The binder in this walk-through covers a largely helical surface of a bacterial PH domain-containing protein, where hydrophobic side chains lie among charged ones and loops border the helices. The binder is a nanobody, numbered sequentially along its chain and not by an antibody scheme. Every structure and outcome here is a prediction, and none comes from a binding experiment.

Target sequence: MAESNDNDNDNLERWVQTFNKGHGYAGVFNSDTKDDMRIVERSTIEEWRVSIEMEFGIVSDTPQPNPDDPPDFFVSIGGQQLNVELVQMVEQEYKQRAANDETPFSGQLFQDMQWSRERFVSKLNELIANKGKKYEKAGVRIDVLLIHTAEPWLTSTEAQAWLEVEEIMPHPSIRSASLLFDYEPGRGVDHWPVLTVCGELIQKS

Starting nanobody: QVQLVESGGGLVQVGGSLRLSCVVSGSISSIYFMGWYRQAPGKRREMVADITLFGRKLYAGSVKGRFTISRDNAKKTSYLQMNNVKPEDTGVYYCRLEGAKFYWGQGTQVTVSS

Here is the predicted structure of the unmutated complex.
């Protein structure tokens, strides 16, 4: 008889392994080889698949990597093949510091790392607009822009509250956007938090 | 050279249990998937279980709730715990590692008898 306590230990092990590649902040996602990055991206999209099933009841097939990116992956949901592009939402300055082994940042106050509603909305709008322009020029439409954040001071609870009161600006080349967080201990579930940023993950007939 | 060596196969009675092991030898990045696939006679090789870089365990529907995959990164070993086995679980079980490229083991036979 399998015990559910294995999931709690596995969740902690997974979280520790995410941090062990580097200094926790963007360390795993700053891999030195494109083969390693492919495995990191594949692992991230598998976490997204679990999360949308658990939160939205949406079941998908195994992601198919696209060697001619964009998009990064093809994912089938309900018989529809979707173009899925994975991007990271990070502060570029903090990402560069982590890549240089400068974390935790010397002299940094806790409040310097806090996210505000205004910063959050601005960052999402900037990311969607910039990626949308790139896909428009490439002649590619993205069905899901999968935005992954490993920001240590941005919680899914605060992000959810902000998305309930803010409208994120869409782009015609991007049908929908999802925001995926890393594992958050203490939620009582093992899947990574996921929020809808804009659009609908699947179209209703 | 990277080599994958499976062990633990054999004959098991219906409803019984069996534990497969796969040891990775050679020099390889720490960034990889590990998984188990199986092939019954006359059928295509199919996924049984995968474990991702982040430790997410993925299972084929036919084995969910009965099989458990695990990984020991320090020993570079993957395990497949097979419980409540059924005749349709009979086949050759292959360890797979997805890294810079795909690596396969030689396979270990599992035979479920009534």
């Amino acid at each position: 008889m399998a015990e559910s306590n294995d999931n709690d230990n596995d969740n902690l092990e997974r979280w520790v392994q995410t941090f062990n590649k580097g200094h926790g902040y963007a360390g795993v996602f700053n891999s030195d080889t494109k083969d390693d990055m492919r495995i990191v991206e594949r692992s991230t999209i598998e976490e997204w698949r679990v999360s949308i099933e658990m939160e939205f009841g949406i079941v998908s097939d195994t992601p198919q990597p696209n060697p001619d990116d964009p998009p990064d992956f093809f994912v089938s949901i309900g018989g529809q093949q979707l173009n899925v592009e994975l991007v990271q939402m990070v502060e570029q300055e903090y990402k560069q510091r982590a890549a240089n082994d400068e974390t935790p940042f010397s002299g940094q106050l806790f409040q310097d790392m806090q996210w505000s509603r205004e910063r959050f909305v601005s960052k999402l709008n900037e990311l969607i607009a910039n990626k949308g322009k790139k896909y428009e020029k490439a002649g590619v439409r993205i069905d899901v822009l999968l935005i992954h954040t490993a920001e240590p001071w941005l919680t899914s609870t605060e992000a959810q509250a902000w998305l309930e009161v803010e409208e994120i600006m869409p782009h015609p080349s991007i049908r929908s956007a999802s925001l995926l967080f890393d594992y958050e201990p203490g939620r009582g579930v093992d899947h990574w938090p996921v929020l809808t940023v804009c659009g609908e993950l699947i179209q209703k007939s | 050279q990277v080599q994958l060596v499976e062990s633990g196969g054999g004959l098991v009675q219906v409803g019984g249990s069996l534990r497969l092991s796969c040891v990775v030898s050679g020099s390889i990045s720490s960034i990889y998937f590990m998984g188990w696939y199986r092939q019954a006679p006359g059928k295509r090789r199919e996924m049984v279980a995968d474990i991702t870089l982040f430790g997410r365990k993925l299972y084929a529907g036919s084995v969910k709730g009965r099989f458990t995959i695990s990984r020991d990164n320090a020993k570079k070993t993957s395990y497949l715990q097979m419980n409540n086995v059924k005749p349709e679980d009979t086949g050759v079980y292959y360890c797979r590692l997805e890294g810079a490229k795909f690596y396969w083991g030689q396979g270990t036979q599992v035979t479920v008898s009534s």

Each round mutates the best design so far, called the reference. Mutated residues always belong to the binder, and the partners they touch belong to the target.

## Round 1: positions 33, 53 and 56

We begin with lysine in place of Phe33, asparagine in place of Leu53 and tyrosine in place of Arg56. Phe33 rests against target Ile39, Arg42 and Ser43, Leu53 meets Val40, and Arg56 forms salt bridges with Glu47 and Asp190.

With these mutations, the binder likely ranks far below the reference. No reliable pose emerges, plausibly because hydrophobic contact and charge pairing are lost together.

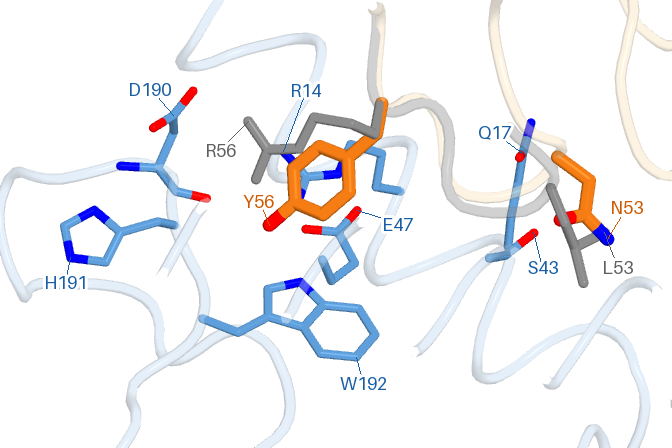
Tyr56 and Asn53, overlaid on the earlier pose near target Ser43, Glu47 and Asp190, with old side chains gray, new ones orange and target residues blue. Only one of the repeated predictions is pictured each time, with dashes for its possible hydrogen bonds; the text goes by what most predictions agree on, which may be fewer bonds.

## Round 2: positions 33, 55 and 99

Next come asparagine in place of Phe33, tyrosine in place of Gly55 and tryptophan in place of Gly99. Phe33 lies against target Ile39, while the glycines only graze Arg14 and Ile39, respectively.

In silico, this set should sharply lower affinity. The binder cannot be placed with confidence. Asparagine may cover Ile39 poorly, or the new rings may crowd the interface.

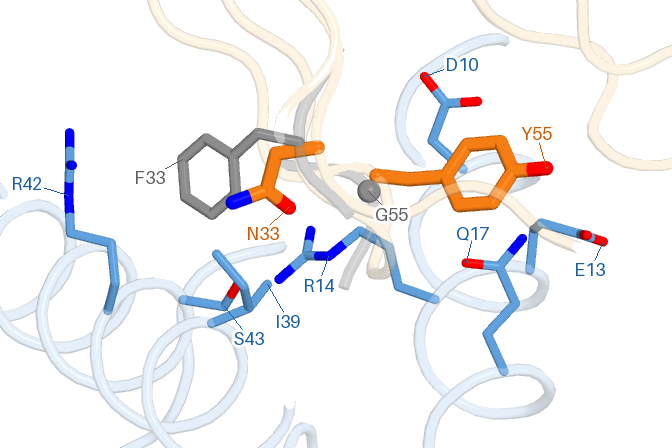
Asn33 and Tyr55, overlaid on the earlier pose near target Arg14, Ile39 and Arg42.

## Round 3: positions 54, 55 and 99

This round puts leucine in place of Phe54, valine in place of Gly55 and arginine in place of Gly99. Phe54 nestles among target Thr18, Ser43, Thr44 and Trp192, whereas the glycines make little contact.

Consider the three together, and predicted binding worsens greatly. The pose is uncertain, but leucine may fill less of the ring's space, and branched valine restricts the backbone far more than glycine does.

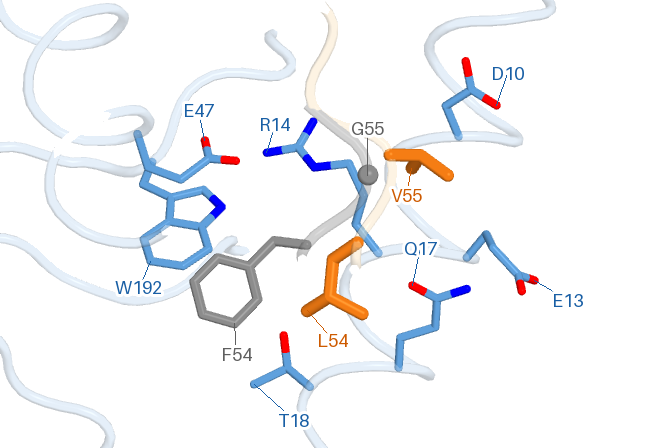
Leu54 and Val55, overlaid on the earlier pose near target Arg14, Thr18 and Trp192.

## Round 4: positions 33, 54 and 98

Here we have tyrosine in place of both Phe33 and Phe54, and tryptophan in place of Glu98. The rings flank target Ser43, and Glu98 touches Ile39 and pairs with Arg42.

For this variant, predicted binding is much lower, with no dependable pose. Tryptophan cannot make the salt bridge, and the added hydroxyls may be costly to bury.

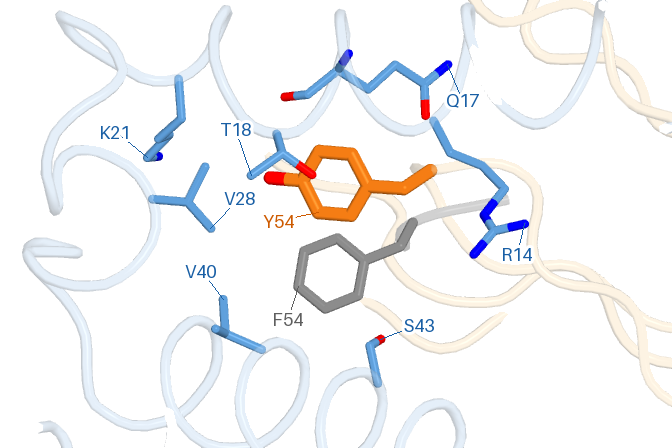
Tyr54, overlaid on the earlier pose near target Thr18, Val28 and Ser43.

## Round 5: positions 53, 55 and 58

The mutations are tyrosine in place of Leu53 and arginine in place of both Gly55 and Leu58. The old residues meet target Val40, Arg14 (faintly) and Glu46, respectively.

This binder is expected to bind far less avidly than the reference. Its placement is unresolved, though Arg55 might be repelled by target Arg14 and Tyr53 might be too bulky.

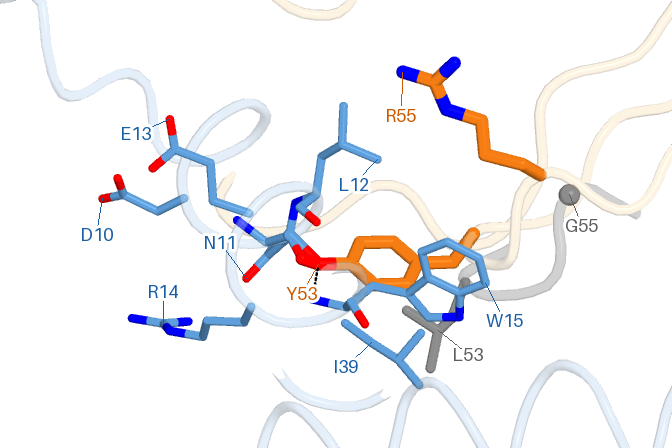
Tyr53 and Arg55, shown with target Glu13, Arg14 and Ile39.

## Round 6: positions 33, 55 and 58

Now take isoleucine in place of Phe33, asparagine in place of Gly55 and isoleucine in place of Leu58. Phe33 covers target Ile39, Arg42 and Ser43, Gly55 skims Arg14, and Leu58 touches Glu46.

If these are introduced, predicted binding improves greatly, and the variant becomes the reference. Ile33 keeps Ile39 and Arg42, Asn55 leans on Arg14, and Ile58 retains Glu46. The binder's unchanged Asp50 gains a salt bridge with target Arg42. Perhaps the smaller, still hydrophobic Ile33 makes room for it, but no single mutation can take the credit.

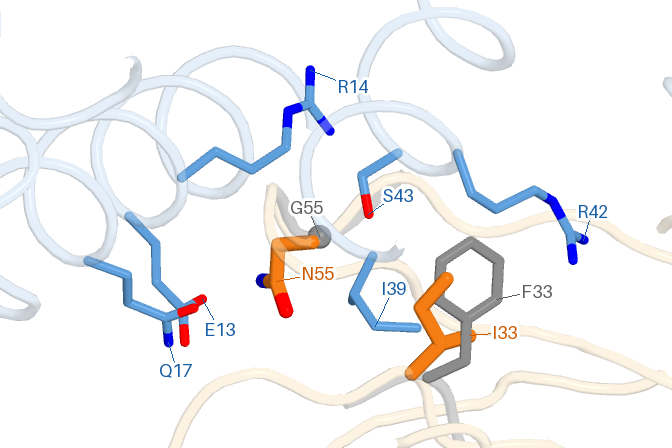
Ile33 and Asn55, shown with target Arg14, Ile39 and Arg42.

## Round 7: positions 29, 31 and 52

This variant has threonine in place of Ser29, leucine in place of Ile31 and serine in place of Thr52. Ser29 hydrogen-bonds to target Asp36, Ile31 touches His23, Asp36 and Ile39, and Thr52 meets Ser43 and Glu46.

With these mutations, the binder likely ranks well below the reference, and no convincing pose appears. The contacts do not explain why such conservative changes cost so much.

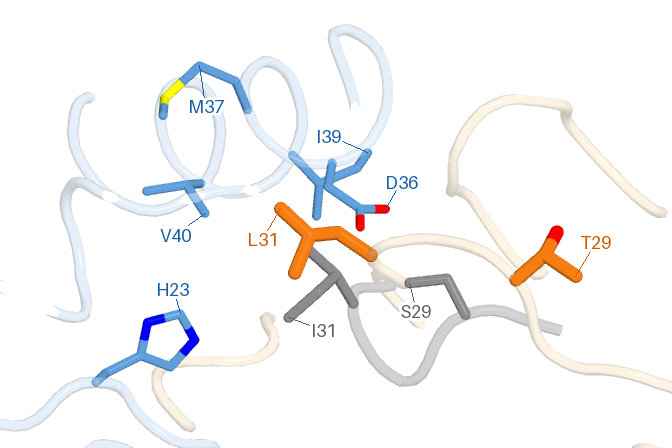
Leu31 and Thr29, overlaid on the earlier pose near target His23, Asp36 and Ile39.

## Round 8: positions 54, 55 and 98

Next are tyrosine in place of Phe54, glutamate in place of Asn55 and glutamine in place of Glu98. The old residues contact target Trp192, Arg14 and Arg42, respectively.

In silico, the combination should reduce affinity steeply, leaving the pose in doubt. As in round 4, a hydroxyl at 54 accompanies loss of the charge at 98, so either could be responsible, as could Glu55.

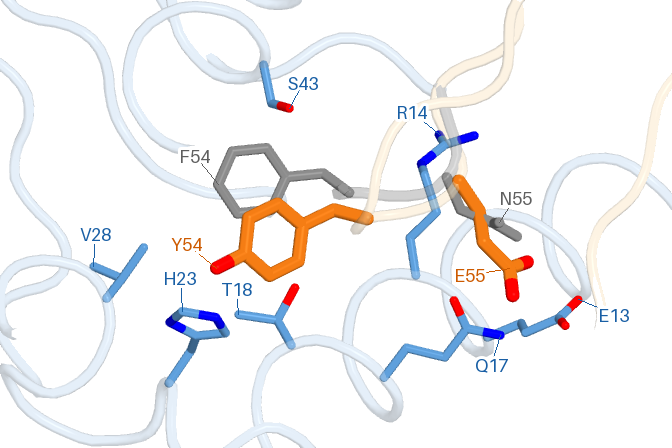
Tyr54 and Glu55, overlaid on the earlier pose near target Arg14, Thr18 and Ser43.

## Round 9: positions 31, 54 and 56

This round brings methionine in place of Ile31, leucine in place of Phe54 and asparagine in place of Arg56. Ile31 touches target Ile39, Phe54 adjoins Trp192, and Arg56 bridges Glu47 and Asp190.

Taken together, these make predicted binding much worse. No trustworthy pose results, but short, neutral asparagine is unlikely to replace arginine between the acids.

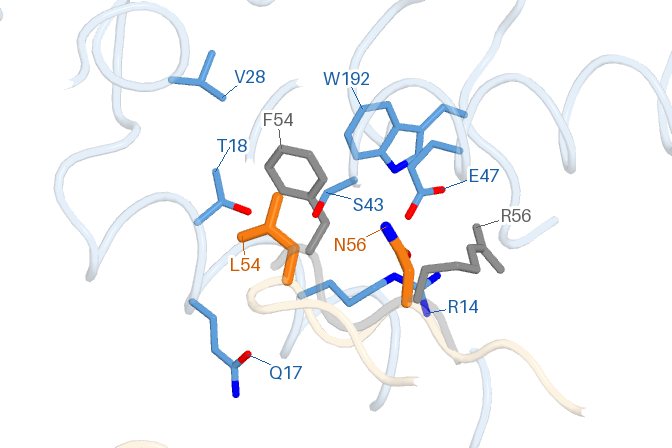
Leu54 and Asn56, overlaid on the earlier pose near target Thr18, Glu47 and Trp192.

## Round 10: positions 30, 99 and 100

Here we put aspartate in place of Ser30, tyrosine in place of Gly99 and glycine in place of Ala100. Ser30 brushes target Lys21, Gly99 brushes Ile39, and Ala100 rests against Asp35.

For this variant, predicted binding is higher, and all three mutations carry forward. Tyr99 hydrogen-bonds to target Thr33 and Asp36 and lies against Asp35, while the binder's Leu53 gains contact with Ile39. Asp30 has no lasting partner and Gly100 hardly reaches Asp35, so the tyrosine is the likeliest contributor, though it is not tested alone.

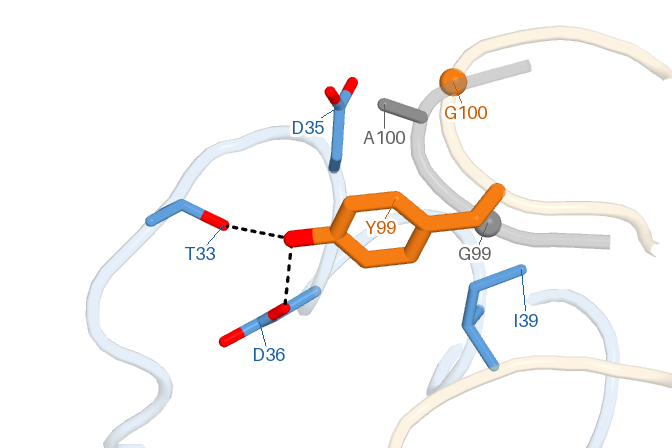
Tyr99 and Gly100, shown with target Thr33, Asp35 and Asp36.

## Round 11: positions 54, 55 and 56

The mutations are valine in place of Phe54, phenylalanine in place of Asn55 and lysine in place of Arg56. Phe54 contacts target Val28, Ser43, Thr44 and Trp192, Asn55 meets Arg14, and Arg56 holds Glu47 and Asp190.

This binder should, by prediction, bind far less avidly than the reference. Its position is unclear. Valine probably leaves a gap, and lysine keeps the charge but lacks arginine's broad hydrogen-bonding group.

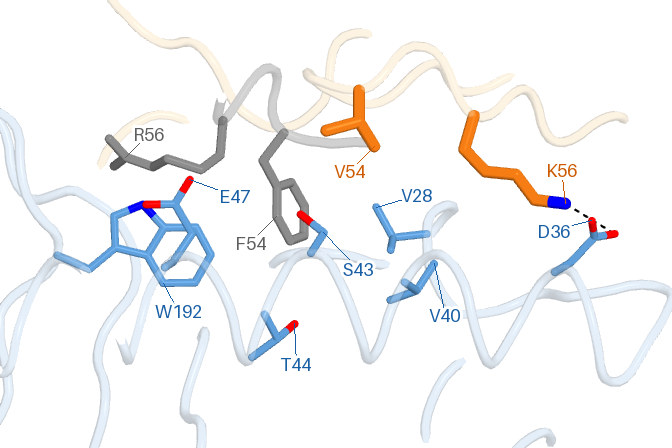
Val54 and Lys56, shown with target Thr44, Glu47 and Trp192.

## Round 12: positions 30, 31 and 55

Now come glutamate in place of Asp30, leucine in place of Ile31 and glycine in place of Asn55. Asp30 has no regular partner, Ile31 touches target Asp36 and Ile39, and Asn55 touches Arg14.

If these are introduced, binding is expected to weaken greatly. The pose shifts, and none of the new residues keeps a stable contact. The binder's Phe54 also loses Thr44, Arg56 loses its salt bridge with Asp190, and Glu98 loses Ile39. Positions 31 and 55 may therefore help seat the whole binder.

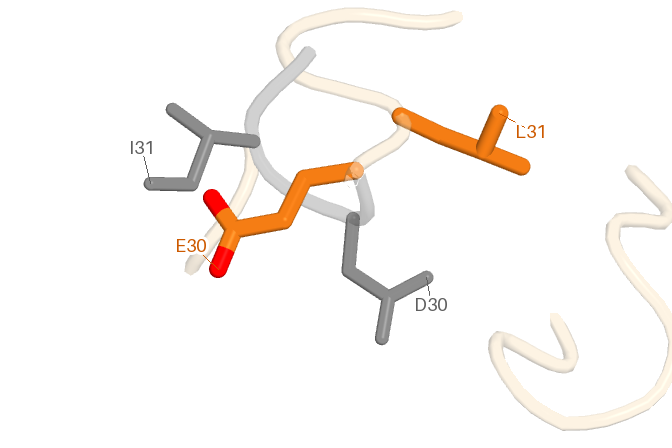
Leu31 and Glu30, with the old binder overlaid on the new pose and no target residue near enough to draw.

## Round 13: positions 32, 52 and 58

This variant carries threonine in place of Tyr32, isoleucine in place of Thr52 and arginine in place of Ile58. Tyr32 skims target Ile39, Thr52 meets Ser43 and Glu46, and Ile58 also meets Glu46.

With these mutations, the binder likely ranks far beneath the reference, without a credible pose. Arginine near Glu46 looks attractive, yet any benefit may be outweighed by poorer fit here or at the other positions.

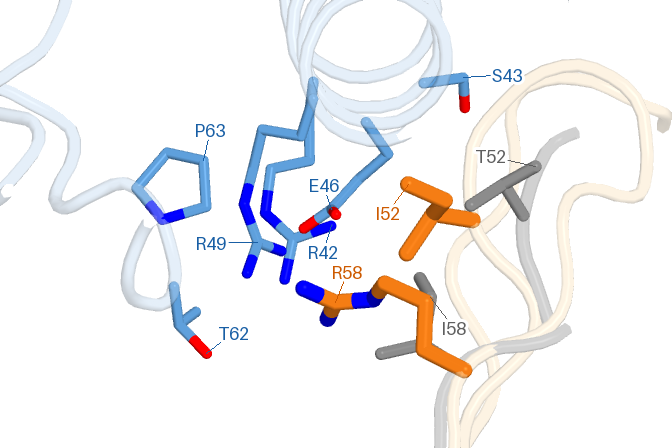
Arg58 and Ile52, overlaid on the earlier pose near target Ser43, Glu46 and Arg49.

## Round 14: positions 53, 56 and 58

Next we have phenylalanine in place of Leu53, lysine in place of Arg56 and glycine in place of Ile58. Leu53 covers target Ile39 and Val40, Arg56 pairs with Glu47 and Asp190, and Ile58 touches Glu46.

In silico, these should lower affinity substantially. The pose is undetermined. A ring may crowd Val40, lysine may bridge the acids poorly, and glycine leaves no side chain against Glu46.

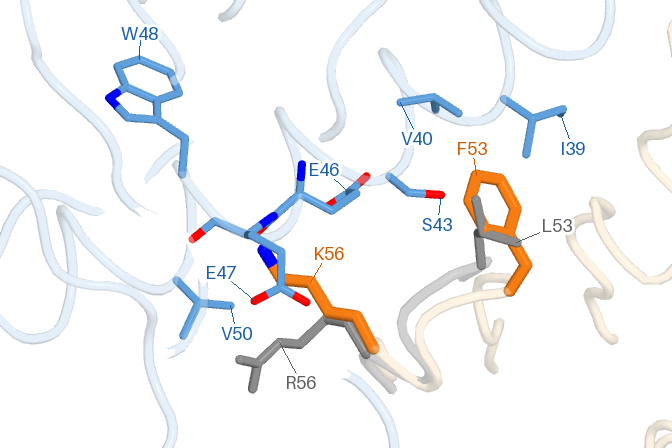
Lys56 and Phe53, overlaid on the earlier pose near target Ile39, Val40 and Glu47.

## Round 15: positions 31, 57 and 99

This round puts lysine in place of Ile31, glycine in place of Lys57 and leucine in place of Tyr99. Ile31 touches target Asp36 and Ile39, Lys57 grazes Asp10, and Tyr99 hydrogen-bonds to Thr33 and Asp36.

Consider these together, and predicted binding improves, so all three are kept. Lys31 hydrogen-bonds to the backbone of target Lys21 and lies along Val28, Ser31 and Asp36, while the binder's Phe54 gains Phe29. Gly57 has no consistent contact, and Leu99 only brushes Ile39. Lysine's reach and polar tip may more than repay the lost tyrosine bonds, although its effect is not isolated.

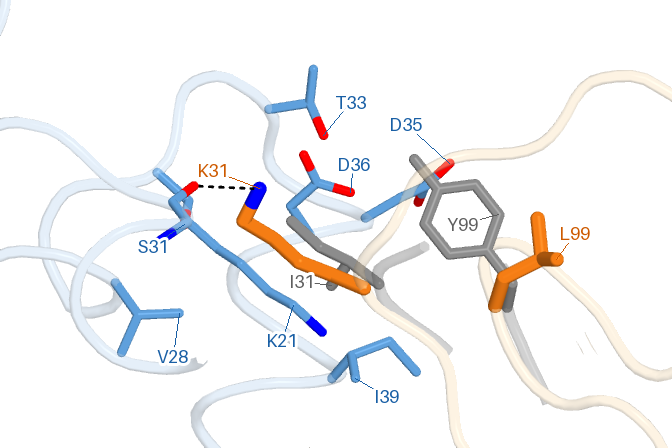
Lys31 and Leu99, shown with target Lys21, Val28, Asp36 and Ile39.

## What the target wants

The best design combines rounds 6, 10 and 15. It has a confidently modelled interface and is predicted to bind far better than the starting nanobody.

Final sequence: QVQLVESGGGLVQVGGSLRLSCVVSGSISDKYIMGWYRQAPGKRREMVADITLFNRGIYAGSVKGRFTISRDNAKKTSYLQMNNVKPEDTGVYYCRLELGKFYWGQGTQVTVSS

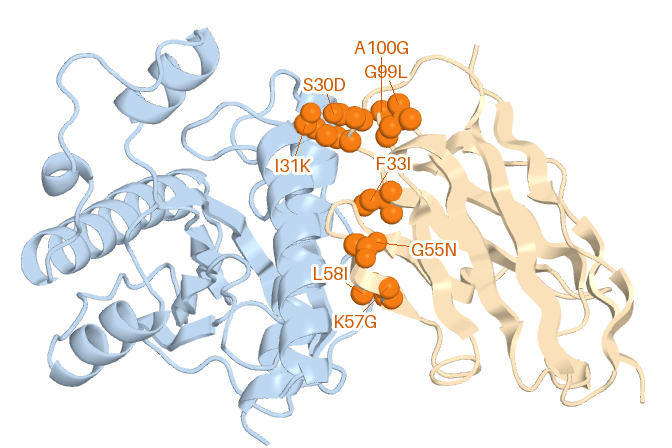
The final complex, with the target pale blue, the binder pale orange and side chains that differ from the start as orange spheres.

The predictions favor a hydrophobic center: binder Ile33 and Leu53 over target Ile39 and Val40, and Phe54 among Trp15, Thr18, Phe29 and Trp192. Around it they favor matched charges, with binder Arg56 reaching Glu47 and Asp190, and Asp50 and Glu98 pairing with Arg42. Binder Thr52 and Ile58 supply compact side chains against Glu46. At the edge, binder Ser29, Asp30 and Lys31 provide polar contacts to Asp36 and Lys21.

The predictions discourage replacing binder Leu53, Phe54, Arg56 or Glu98, even conservatively. They also disfavor polar side chains at 33, and bulky or charged ones at 55, where asparagine is retained. Position 99 appears more tolerant, accepting tyrosine or leucine. Because mutations always come in groups, these preferences are inferences from combinations.